The target is the Arm DNA-binding domain-containing protein from Gammaproteobacteria, and the binder is an antibody Fv, with a heavy-chain and a light-chain variable domain. Residues are numbered sequentially along each chain.

Target sequence: MAITDAWLRATQGKPYKGKPEVTHRDGLGVRVSPKGKITWIYRVIYLSKPIKMKLGEYPAMKMRDALRERDKKAELVMLGVDPRVGVNLS

Starting binder: VH: QVQLVQSGAEVKKPGASVKVSCKASGYTSNLPLVNWVRQAPGQGLEWMGNINLNSGNTNYNEKFKNRVTMTRDTSTSTVYMELSSLRSEDTAVYYCAREYKGIFPYWGQGTLVTVSS VL: DIVMTQSPDSLAVSLGERATINCKSSQSLYDSDTGRNDLTWYQQKPGQPPKLLIYWASRRLSGVPDRFSGSGSGTDFTLTISSLQAEDVAVYYCQNSYSLPLTFGGGTKVEIK

Predicted starting complex, target first:
């Protein structure tokens, strides 16, 4: 099920009892804390193993920015490069 | 780095077969599909099929299905394309290319196959 | 099979001017699962294999000059070279990356006028 801007606004910063991870499309999704903290994540198969990485946090990183960051990582995978290299994880 | 190194040029007579090799190096497990694309002199690009280097599964362009065979040797990371019953119109440069979801980011240098009487 | 039709077959453009190459597919290349159009552009110079320029219709491969841009969706796509350089003399191909068999346009030869 695709994530919407309306859902993000309604969810951010509020008590949350849904699934801790919610999928958007093509490996992009969010992790949502019980207090409504929303973190963008990217899941992809690399070297035959599922990997996961943080892209940033909503609302500082909006959907458009998250899609752009996901696409940068996807290009690395297309080129056979570990998408986690050069990622600043915080 | 990902590289594709192909076998050398070949000259064949009509009715013969040719087998071109393509040695794949680099990140093979996440880009397991190797495709073959040919280009007749002065002409465009024509997809012939692909092979999964890990599984050996193939997909052939229907145009070539009865004449093309693709195989691989996982120990050397090499794929082979064999085209049988050669005709003069099979004269072309044959490329192997590494695939990510229909996109070809890496190509071999090409192998010229000349079919002449 | 998805038929890819390029136009023009050739074009001559003055240095620094815009070159525009069109590509039409016989079926939509839009993939609703990814939200992308699976259309790819390659550049090929004499004696060389094709080189990837643009993927997913509009994503420029890292390292490709920003004078190259791709646009379009569904069945109609365009490659634009905003200011043609001498090194851009080549044949350009569009490709269906959506479904098997993978198919290419007939190519567009770009020359300096």
């Amino acid at each position: 099920m695709a994530i919407t801007d309306a859902w993000l606004r309604a969810t951010q910063g509020k008590p949350y009892k849904g699934k801790p991870e919610v999928t958007h499309r093509d490996g992009l999704g969010v992790r949502v804390s019980p207090k409504g903290k929303i973190t963008w994540i990217y899941r992809v198969i690399y070297l035959s193993k599922p990997i996961k990485m943080k892209l940033g946090e909503y609302p500082a990183m909006k959907m458009r920015d998250a899609l752009r960051e996901r696409d940068k990582k996807a290009e690395l995978v297309m080129l056979g490069v570990d998408p986690r290299v050069g990622v600043n994880l915080s | 780095q990902v590289q594709l190194v192909q076998s050398g040029a070949e000259v064949k007579k009509p009715g013969a077969s040719v087998k071109v090799s393509c040695k794949a190096s680099g990140y093979t497990s996440n880009l397991p599909l190797v495709n073959w694309v040919r280009q007749a002199p002065g002409q465009g690009l024509e997809w012939m099929g692909n092979i999964n280097l890990n599984s050996g599964n193939t997909n052939y362009n229907e145009k070539f299905k009865n004449r093309v065979t693709m195989t691989r040797d996982t120990s050397t990371s090499t794929v082979y394309m064999e085209l049988s019953s050669l005709r003069s119109e099979d004269t072309a440069v044959y490329y192997c290319a590494r695939e990510y979801k229909g996109i070809f980011p890496y190509w071999g240098q090409g192998t010229l196959v000349t079919v002449s009487s | 099979d998805i038929v890819m039709t390029q136009s023009p077959d050739s074009l001559a453009v003055s240095l620094g001017e815009r070159a525009t190459i069109n590509c039409k597919s016989s079926q939509s290349l839009y993939d609703s699962d990814t939200g992308r159009n699976d259309l790819t552009w390659y550049q090929q110079k004499p004696g060389q294999p094709p080189k990837l320029l643009i993927y997913w219709a509009s994503r420029r491969l890292s390292g490709v000059p920003d004078r190259f841009s791709g646009s379009g969706s569904g069945t109609d796509f365009t490659l634009t070279i905003s200011s043609l350089q001498a090194e851009d003399v080549a044949v350009y191909y569009c490709q269906n990356s959506y479904s098997l068999p993978l198919t290419f346009g007939g190519g567009t030869k770009v020359e300096i006028k």

Everything said here about binding, whether structure or outcome, comes from computational prediction, and none of it was measured.

## Heavy-chain I103E with light-chain G35V/Y55D

The sequence containing heavy-chain I103E and light-chain G35V/Y55D was predicted to bind the target much more loosely than the reference, which here was the starting binder. In the reference, heavy-chain Ile103, in CDR-H3, packed against target Met78. Light-chain Tyr55, a framework residue, packed against target Glu75 and Met78 and hydrogen-bonded to Glu75. Light-chain Gly35, in CDR-L1, made only slight contact with target Arg25. The mutant's placement on the target was too uncertain to read new contacts from. Two of the mutations introduced acids near Met78 and Glu75, where a nonpolar neighbor and a like charge probably suited them poorly, but the three effects cannot be separated. The reference was unchanged.

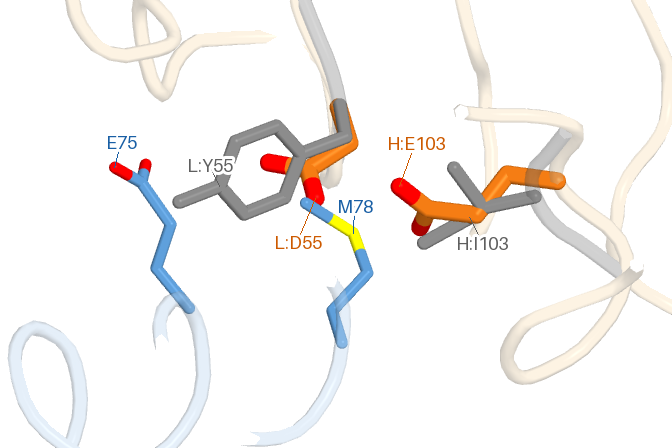
Light-chain Y55D and heavy-chain I103E near target Glu75 and Met78, with the old side chains in gray, the new ones in orange and the target's in blue; the mutant is laid onto the reference's pose. These views use one predicted model apiece and draw its polar contacts as dashes; the text goes by what most predictions agree on, which may be fewer bonds.

## Heavy-chain P105S

The P105S change in the heavy chain seemed to hurt, with predicted binding plainly weaker than the reference's. Pro105 lies in CDR-H3, where it packed against target Met78. No reliable pose was obtained for the mutant, so the fate of that contact is unknown. Serine is smaller and more polar than proline, and it probably offered Met78 a poorer nonpolar surface. Because this mutation was made alone, the predicted loss belongs to it. Pro105 was kept.

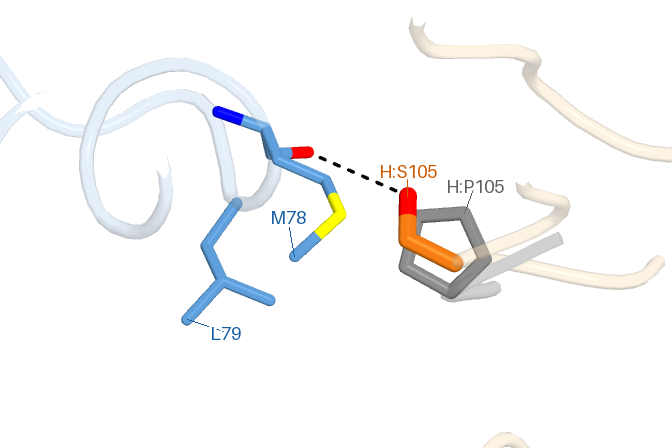
Heavy-chain P105S, with target Met78 and Leu79.

## Light-chain G35L/Y55E

Carrying light-chain G35L/Y55E, the binder was expected to attach to the target far less firmly than the reference. Gly35 had only grazed target Arg25, whereas Tyr55 had packed against target Glu75 and Met78 and hydrogen-bonded to Glu75. The model did not settle on a trustworthy position for the mutant. A glutamate at position 55 would bring a negative charge toward the target's own Glu75, a likely source of repulsion. Leucine at position 35 may have contributed too, since the mutations were not tested apart. Neither was kept.

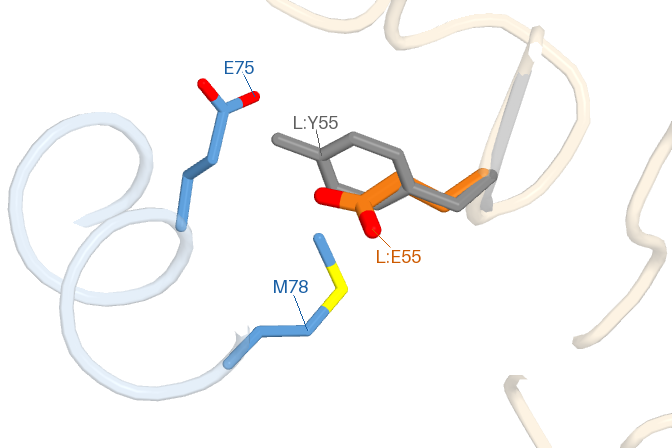
Light-chain Y55E near target Glu75 and Met78, with the mutant laid onto the reference's pose.

## Heavy-chain Y27W/K101V with light-chain S62A

Taken together, heavy-chain Y27W/K101V and light-chain S62A appeared to disfavor binding strongly, according to the prediction. Heavy-chain Tyr27, in CDR-H1, had touched target Gly80 only lightly. Heavy-chain Lys101, in CDR-H3, had formed a salt bridge with target Asp26. Light-chain Ser62, in CDR-L2, had hydrogen-bonded to target Glu75 through both its backbone and its side chain. The mutant's pose was not dependable. Valine cannot form a salt bridge and alanine has no side-chain hydroxyl, so two polar links were probably weakened, though their shares in the predicted loss are unknown. The reference stood.

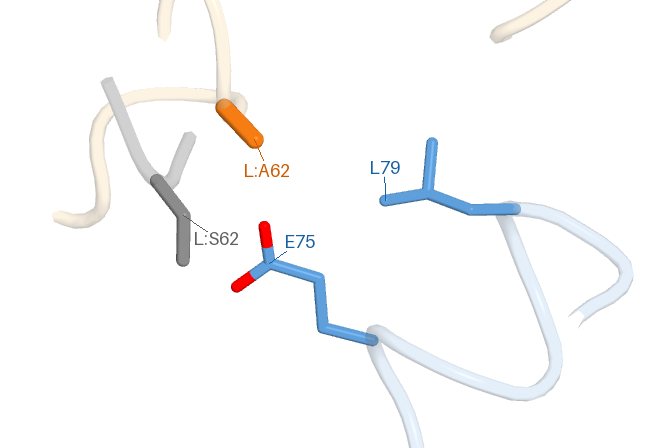
Light-chain S62A, with target Glu75 and Leu79.

## Heavy-chain S29F/N30D/L31K

Heavy-chain S29F/N30D/L31K, applied to this binder, yielded a predicted binder about equivalent to the reference. All three positions are in CDR-H1. Ser29 had lightly touched target Leu47 and Ser48; Asn30 had packed against target Tyr46 and hydrogen-bonded to the backbone of target Val77; Leu31 had packed against target Met78. In the mutant, Asp30 packed against target Leu47 instead, while Phe29 and Lys31 held no lasting contact. Light-chain Arg59 also lost its salt bridge with target Asp71. These losses alone would have led one to expect a poorer prediction, so the contacts do not explain the even result. The mutations were not carried forward.

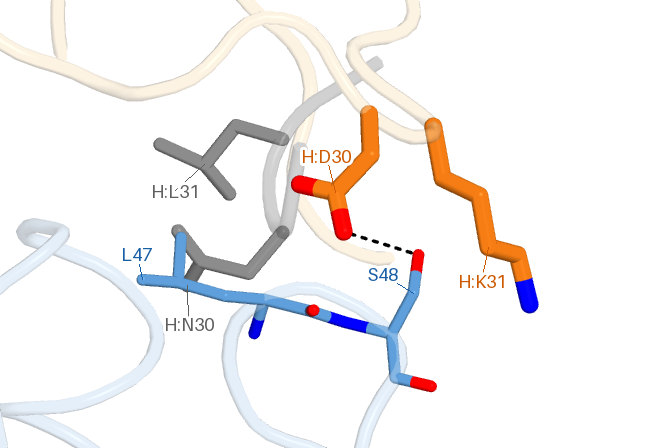
Heavy-chain N30D and L31K near target Leu47 and Ser48, with the old binder laid onto the new pose.

## Heavy-chain K101T

The sequence containing heavy-chain K101T was predicted to bind the target more loosely, by a plain margin. Lys101 had formed a salt bridge with target Asp26. The mutant could not be placed with confidence, but threonine carries no charge and so cannot make that salt bridge. Its loss is the likely reason for the poorer prediction. With no other mutation present, this result suggests that position 101 matters in its own right. Lys101 stayed in the reference.

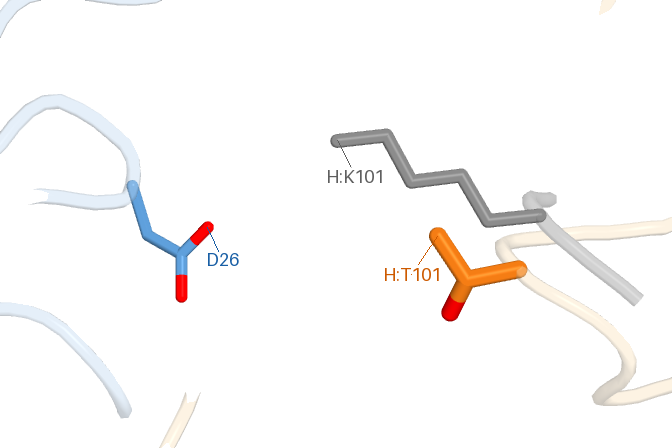
Heavy-chain K101T, with target Asp26.

## Heavy-chain N30T with light-chain R36K

The heavy-chain N30T and light-chain R36K changes together seemed to hurt, giving plainly weaker predicted binding. Heavy-chain Asn30 had packed against target Tyr46 and hydrogen-bonded to the backbone of target Val77. Light-chain Arg36, in CDR-L1, had formed salt bridges with target Asp26 and Asp71, despite lying close to the like-charged target Arg70. Contacts in the mutant could not be judged reliably. Lysine keeps the positive charge and threonine remains polar, so simple loss of character does not account for the result, and neither mutation can be singled out. Both were dropped.

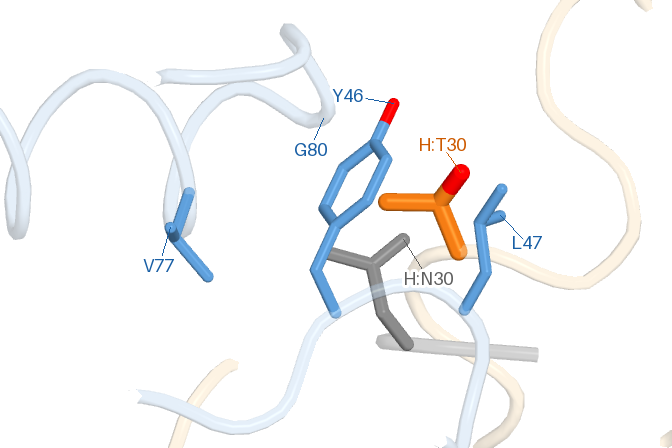
Heavy-chain N30T, with target Tyr46, Leu47, Val77 and Gly80.

## Heavy-chain S55N/K101R with light-chain S58A

Carrying heavy-chain S55N/K101R and light-chain S58A, the binder was expected to attach to the target more firmly, a plain improvement. Heavy-chain residue 55, in CDR-H2, and light-chain residue 58, in CDR-L2, had no lasting target contact before or after. Arg101 preserved the salt bridge that Lys101 had made with target Asp26. Elsewhere, light-chain Arg59 exchanged its salt bridge with target Asp71 for one with target Glu75. Positive charge at position 101 evidently remained compatible with Asp26, but the contacts do not reveal which mutation brought the predicted gain. All three entered the reference.

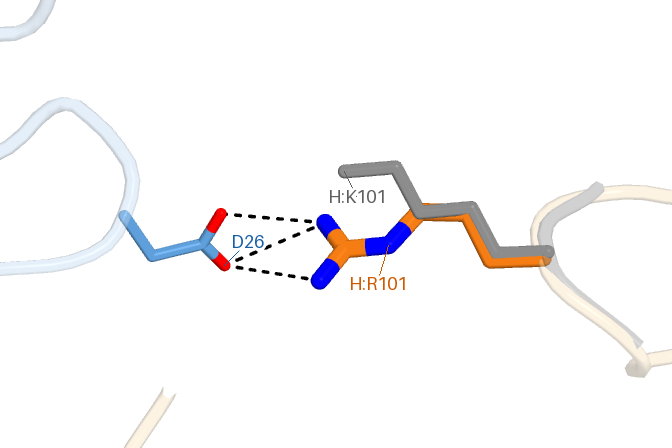
Heavy-chain K101R, with target Asp26.

## Light-chain R36E/Y55F

Taken together, light-chain R36E/Y55F appeared to disfavor binding by a large predicted margin. Arg36 had bridged target Asp26 and Asp71, and Tyr55 had combined packing against target Glu75 and Met78 with a hydrogen bond to Glu75. The new pose was too doubtful to interpret. Glutamate reverses the charge at position 36 and would probably be repelled by the two aspartates. Phenylalanine keeps the aromatic ring but lacks the hydroxyl; how much that mattered cannot be told from this pair. The reference kept Arg36 and Tyr55.

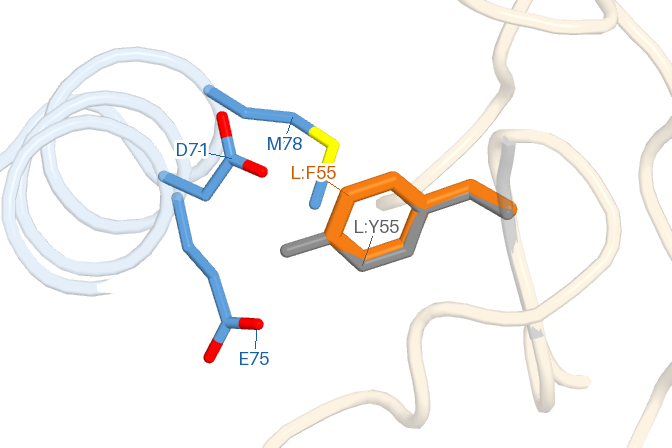
Light-chain Y55F near target Asp71, Glu75 and Met78, with the mutant laid onto the reference's pose.

## Heavy-chain Y106F

Y106F, applied to the heavy chain of this binder, yielded a plainly tighter predicted binder of the target. Tyr106, in CDR-H3, had packed against target Leu79 and hydrogen-bonded to that residue's backbone. Phe106 kept the packing and gave up the hydrogen bond, while heavy-chain Tyr100 lost its packing against target Val77. The contacts therefore do not account for the gain. One possible reason is that the less polar phenylalanine suited the nonpolar Leu79 better. The mutation was made alone, so the predicted benefit is its own, and Phe106 joined the reference.

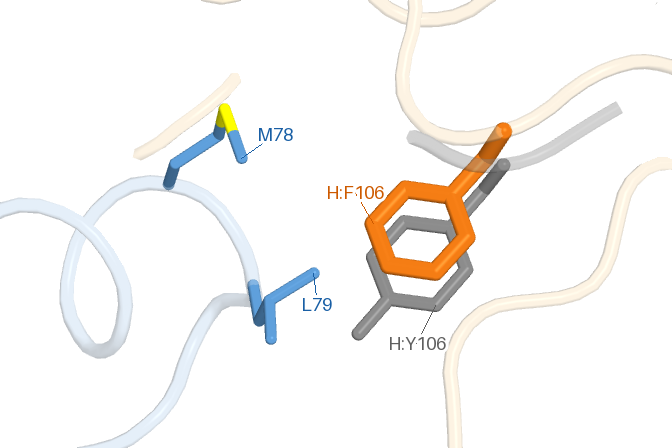
Heavy-chain Y106F, with target Met78 and Leu79.

## Heavy-chain Y100W

The sequence containing heavy-chain Y100W was predicted to bind the target with about unchanged tightness. In the reference, Tyr100, in CDR-H3, packed against target Met78. Trp100 kept that contact and added packing against target Ala74. Meanwhile, in CDR-H1, heavy-chain Thr28 lost its packing against target Leu47 and Ser29 lost a hydrogen bond to target Ser48. The larger aromatic ring probably gained nonpolar contact that these losses offset. Tyr100 was retained.

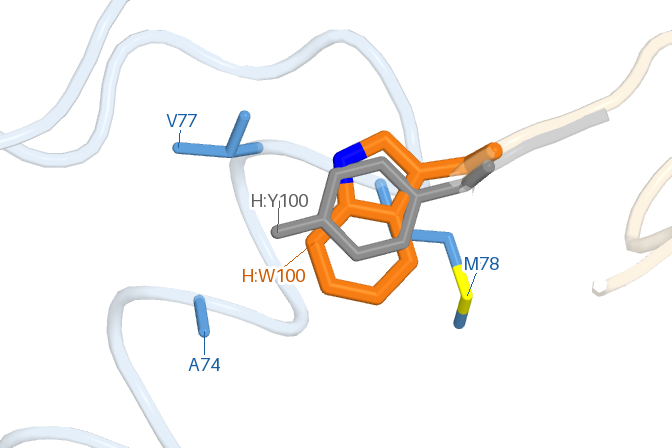
Heavy-chain Y100W, with target Ala74, Val77 and Met78.

## Heavy-chain N55S/R101K with light-chain T34S

The heavy-chain N55S/R101K and light-chain T34S changes seemed to hurt, making predicted binding plainly weaker. The two heavy-chain mutations restored the starting residues. Lys101 still formed the salt bridge with target Asp26, residue 55 still had no lasting contact, and light-chain Ser34, in CDR-L1, still packed against Asp26 as Thr34 had. These contacts thus leave the predicted loss unexplained. Serine is slightly smaller than threonine, but no single mutation can be blamed. Asn55, Arg101 and Thr34 remained.

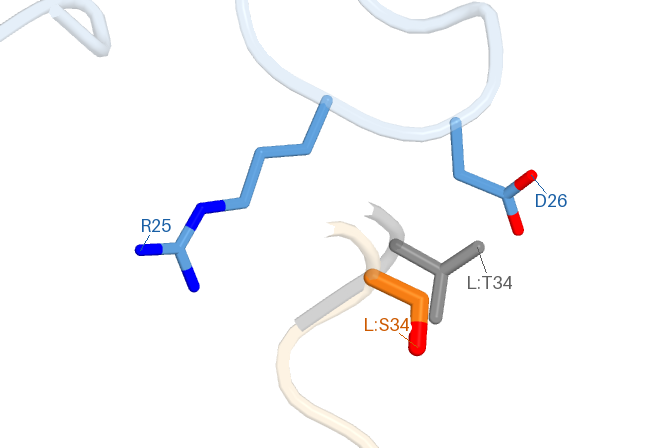
Light-chain T34S, with target Arg25 and Asp26.

## Light-chain S32P/R59I

Carrying light-chain S32P/R59I, the binder was expected to attach to the target more firmly, again by a plain margin. Ser32, in CDR-L1, had used its backbone to hydrogen-bond to target Arg25; Pro32 made only slight contact there. Arg59, in CDR-L2, had packed against target Asp71 and formed a salt bridge with target Glu75; Ile59 kept only the packing. Heavy-chain Tyr100 regained packing against target Val77, and light-chain Trp56 moved its packing from Asp71 to Ala74. Heavy-chain Thr28 lost its packing against target Leu47, and Ser29 its hydrogen bond to target Ser48. The added nonpolar contacts may have outweighed the lost polar ones, though the pair was not separated. Both mutations entered the reference.

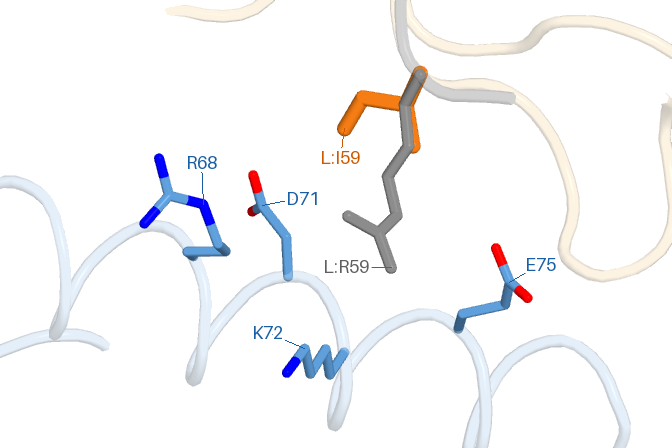
Light-chain R59I, with target Arg68, Asp71, Lys72 and Glu75.

## Heavy-chain T28L

Taken on its own, heavy-chain T28L appeared to be about binding-neutral in the prediction. Thr28, in CDR-H1, only brushed target Leu47 in the reference, and Leu28 held no lasting contact with the target. Although leucine is more nonpolar, it gained no hold on Leu47. With so little contact before or after, a small effect is unsurprising. Thr28 was kept.

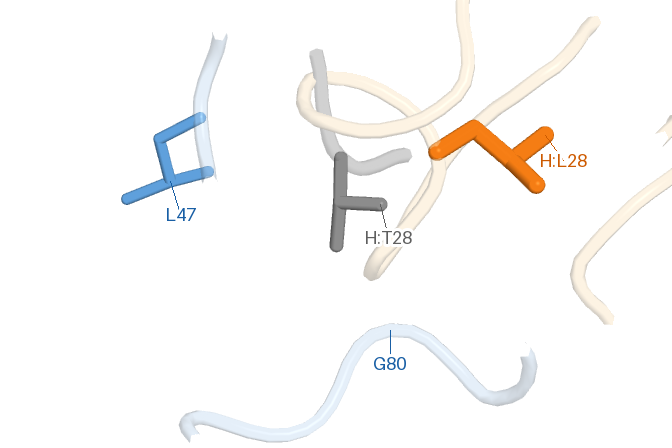
Heavy-chain T28L, with target Leu47 and Gly80.

## Heavy-chain F106V with light-chain R36L

Heavy-chain F106V and light-chain R36L, applied to this binder, yielded a much looser predicted binder of the target. Phe106 had packed against target Leu79, and Arg36 had formed salt bridges with target Asp26 and Asp71. The mutant's interface was not modelled with enough certainty to compare. Valine is smaller and has no aromatic ring, while leucine has no charge to pair with the aspartates, so both changes plausibly contributed. Their separate effects are unknown, and neither was carried forward.

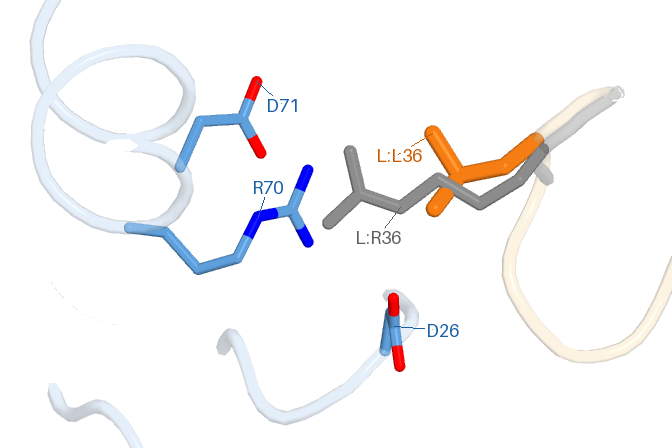
Light-chain R36L near target Asp26, Arg70 and Asp71, with the mutant laid onto the reference's pose.

## The final binder

The best design overall was the reference left after the last mutant. It combined heavy-chain S55N/K101R/Y106F with light-chain S32P/S58A/R59I, and its predicted binding was far stronger than the starting binder's.

Final binder: VH: QVQLVQSGAEVKKPGASVKVSCKASGYTSNLPLVNWVRQAPGQGLEWMGNINLNNGNTNYNEKFKNRVTMTRDTSTSTVYMELSSLRSEDTAVYYCAREYRGIFPFWGQGTLVTVSS VL: DIVMTQSPDSLAVSLGERATINCKSSQSLYDPDTGRNDLTWYQQKPGQPPKLLIYWAAIRLSGVPDRFSGSGSGTDFTLTISSLQAEDVAVYYCQNSYSLPLTFGGGTKVEIK

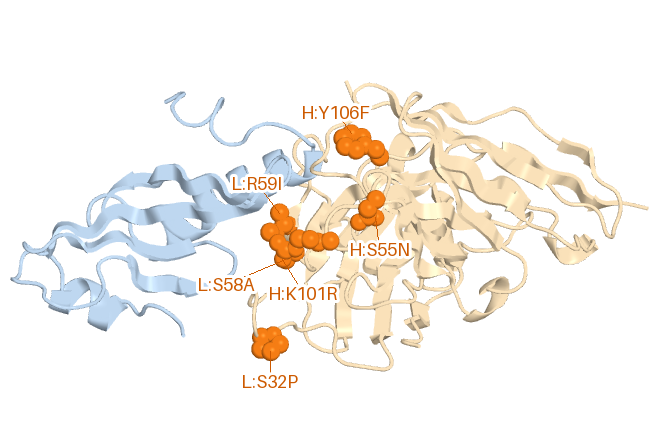
The whole final complex, with the target in pale blue, the binder in pale orange and the side chains that differ from the start shown as orange spheres.

## What this target wants from a binder

The predictions favor a nonpolar heavy-chain CDR-H3 against target Val77, Met78 and Leu79. Pro105 is best kept; serine there was predicted to hurt on its own. Phenylalanine at position 106 was predicted to do better than tyrosine, while valine accompanied a large predicted loss in a pair. Tyrosine and tryptophan were predicted to be about equal at position 100. Ile103 is a sensible nonpolar partner for Met78, although its replacement by glutamate was tried only in company.

Around target Asp26 and Asp71, the predictions favor positive charge. Heavy-chain residue 101 should be lysine or arginine: threonine alone weakened predicted binding, and valine appeared in a combination predicted to be far worse. Light-chain Arg36 is also worth keeping, since lysine, glutamate and leucine all occurred in mutants with poorer predictions, though never alone.

Near target Glu75, light-chain Tyr55 and Ser62 offer hydrogen bonds, and the predictions advise against acids at position 55. Every replacement tried at these two positions came with other mutations, so their individual importance remains uncertain. A salt bridge does not seem to be needed everywhere: isoleucine at light-chain position 59 was part of a pair predicted to improve binding. Heavy-chain CDR-H1 looked more tolerant, with T28L predicted neutral alone and S29F/N30D/L31K predicted neutral together, but N30T, in a pair with a poorer prediction, advises some caution at Asn30.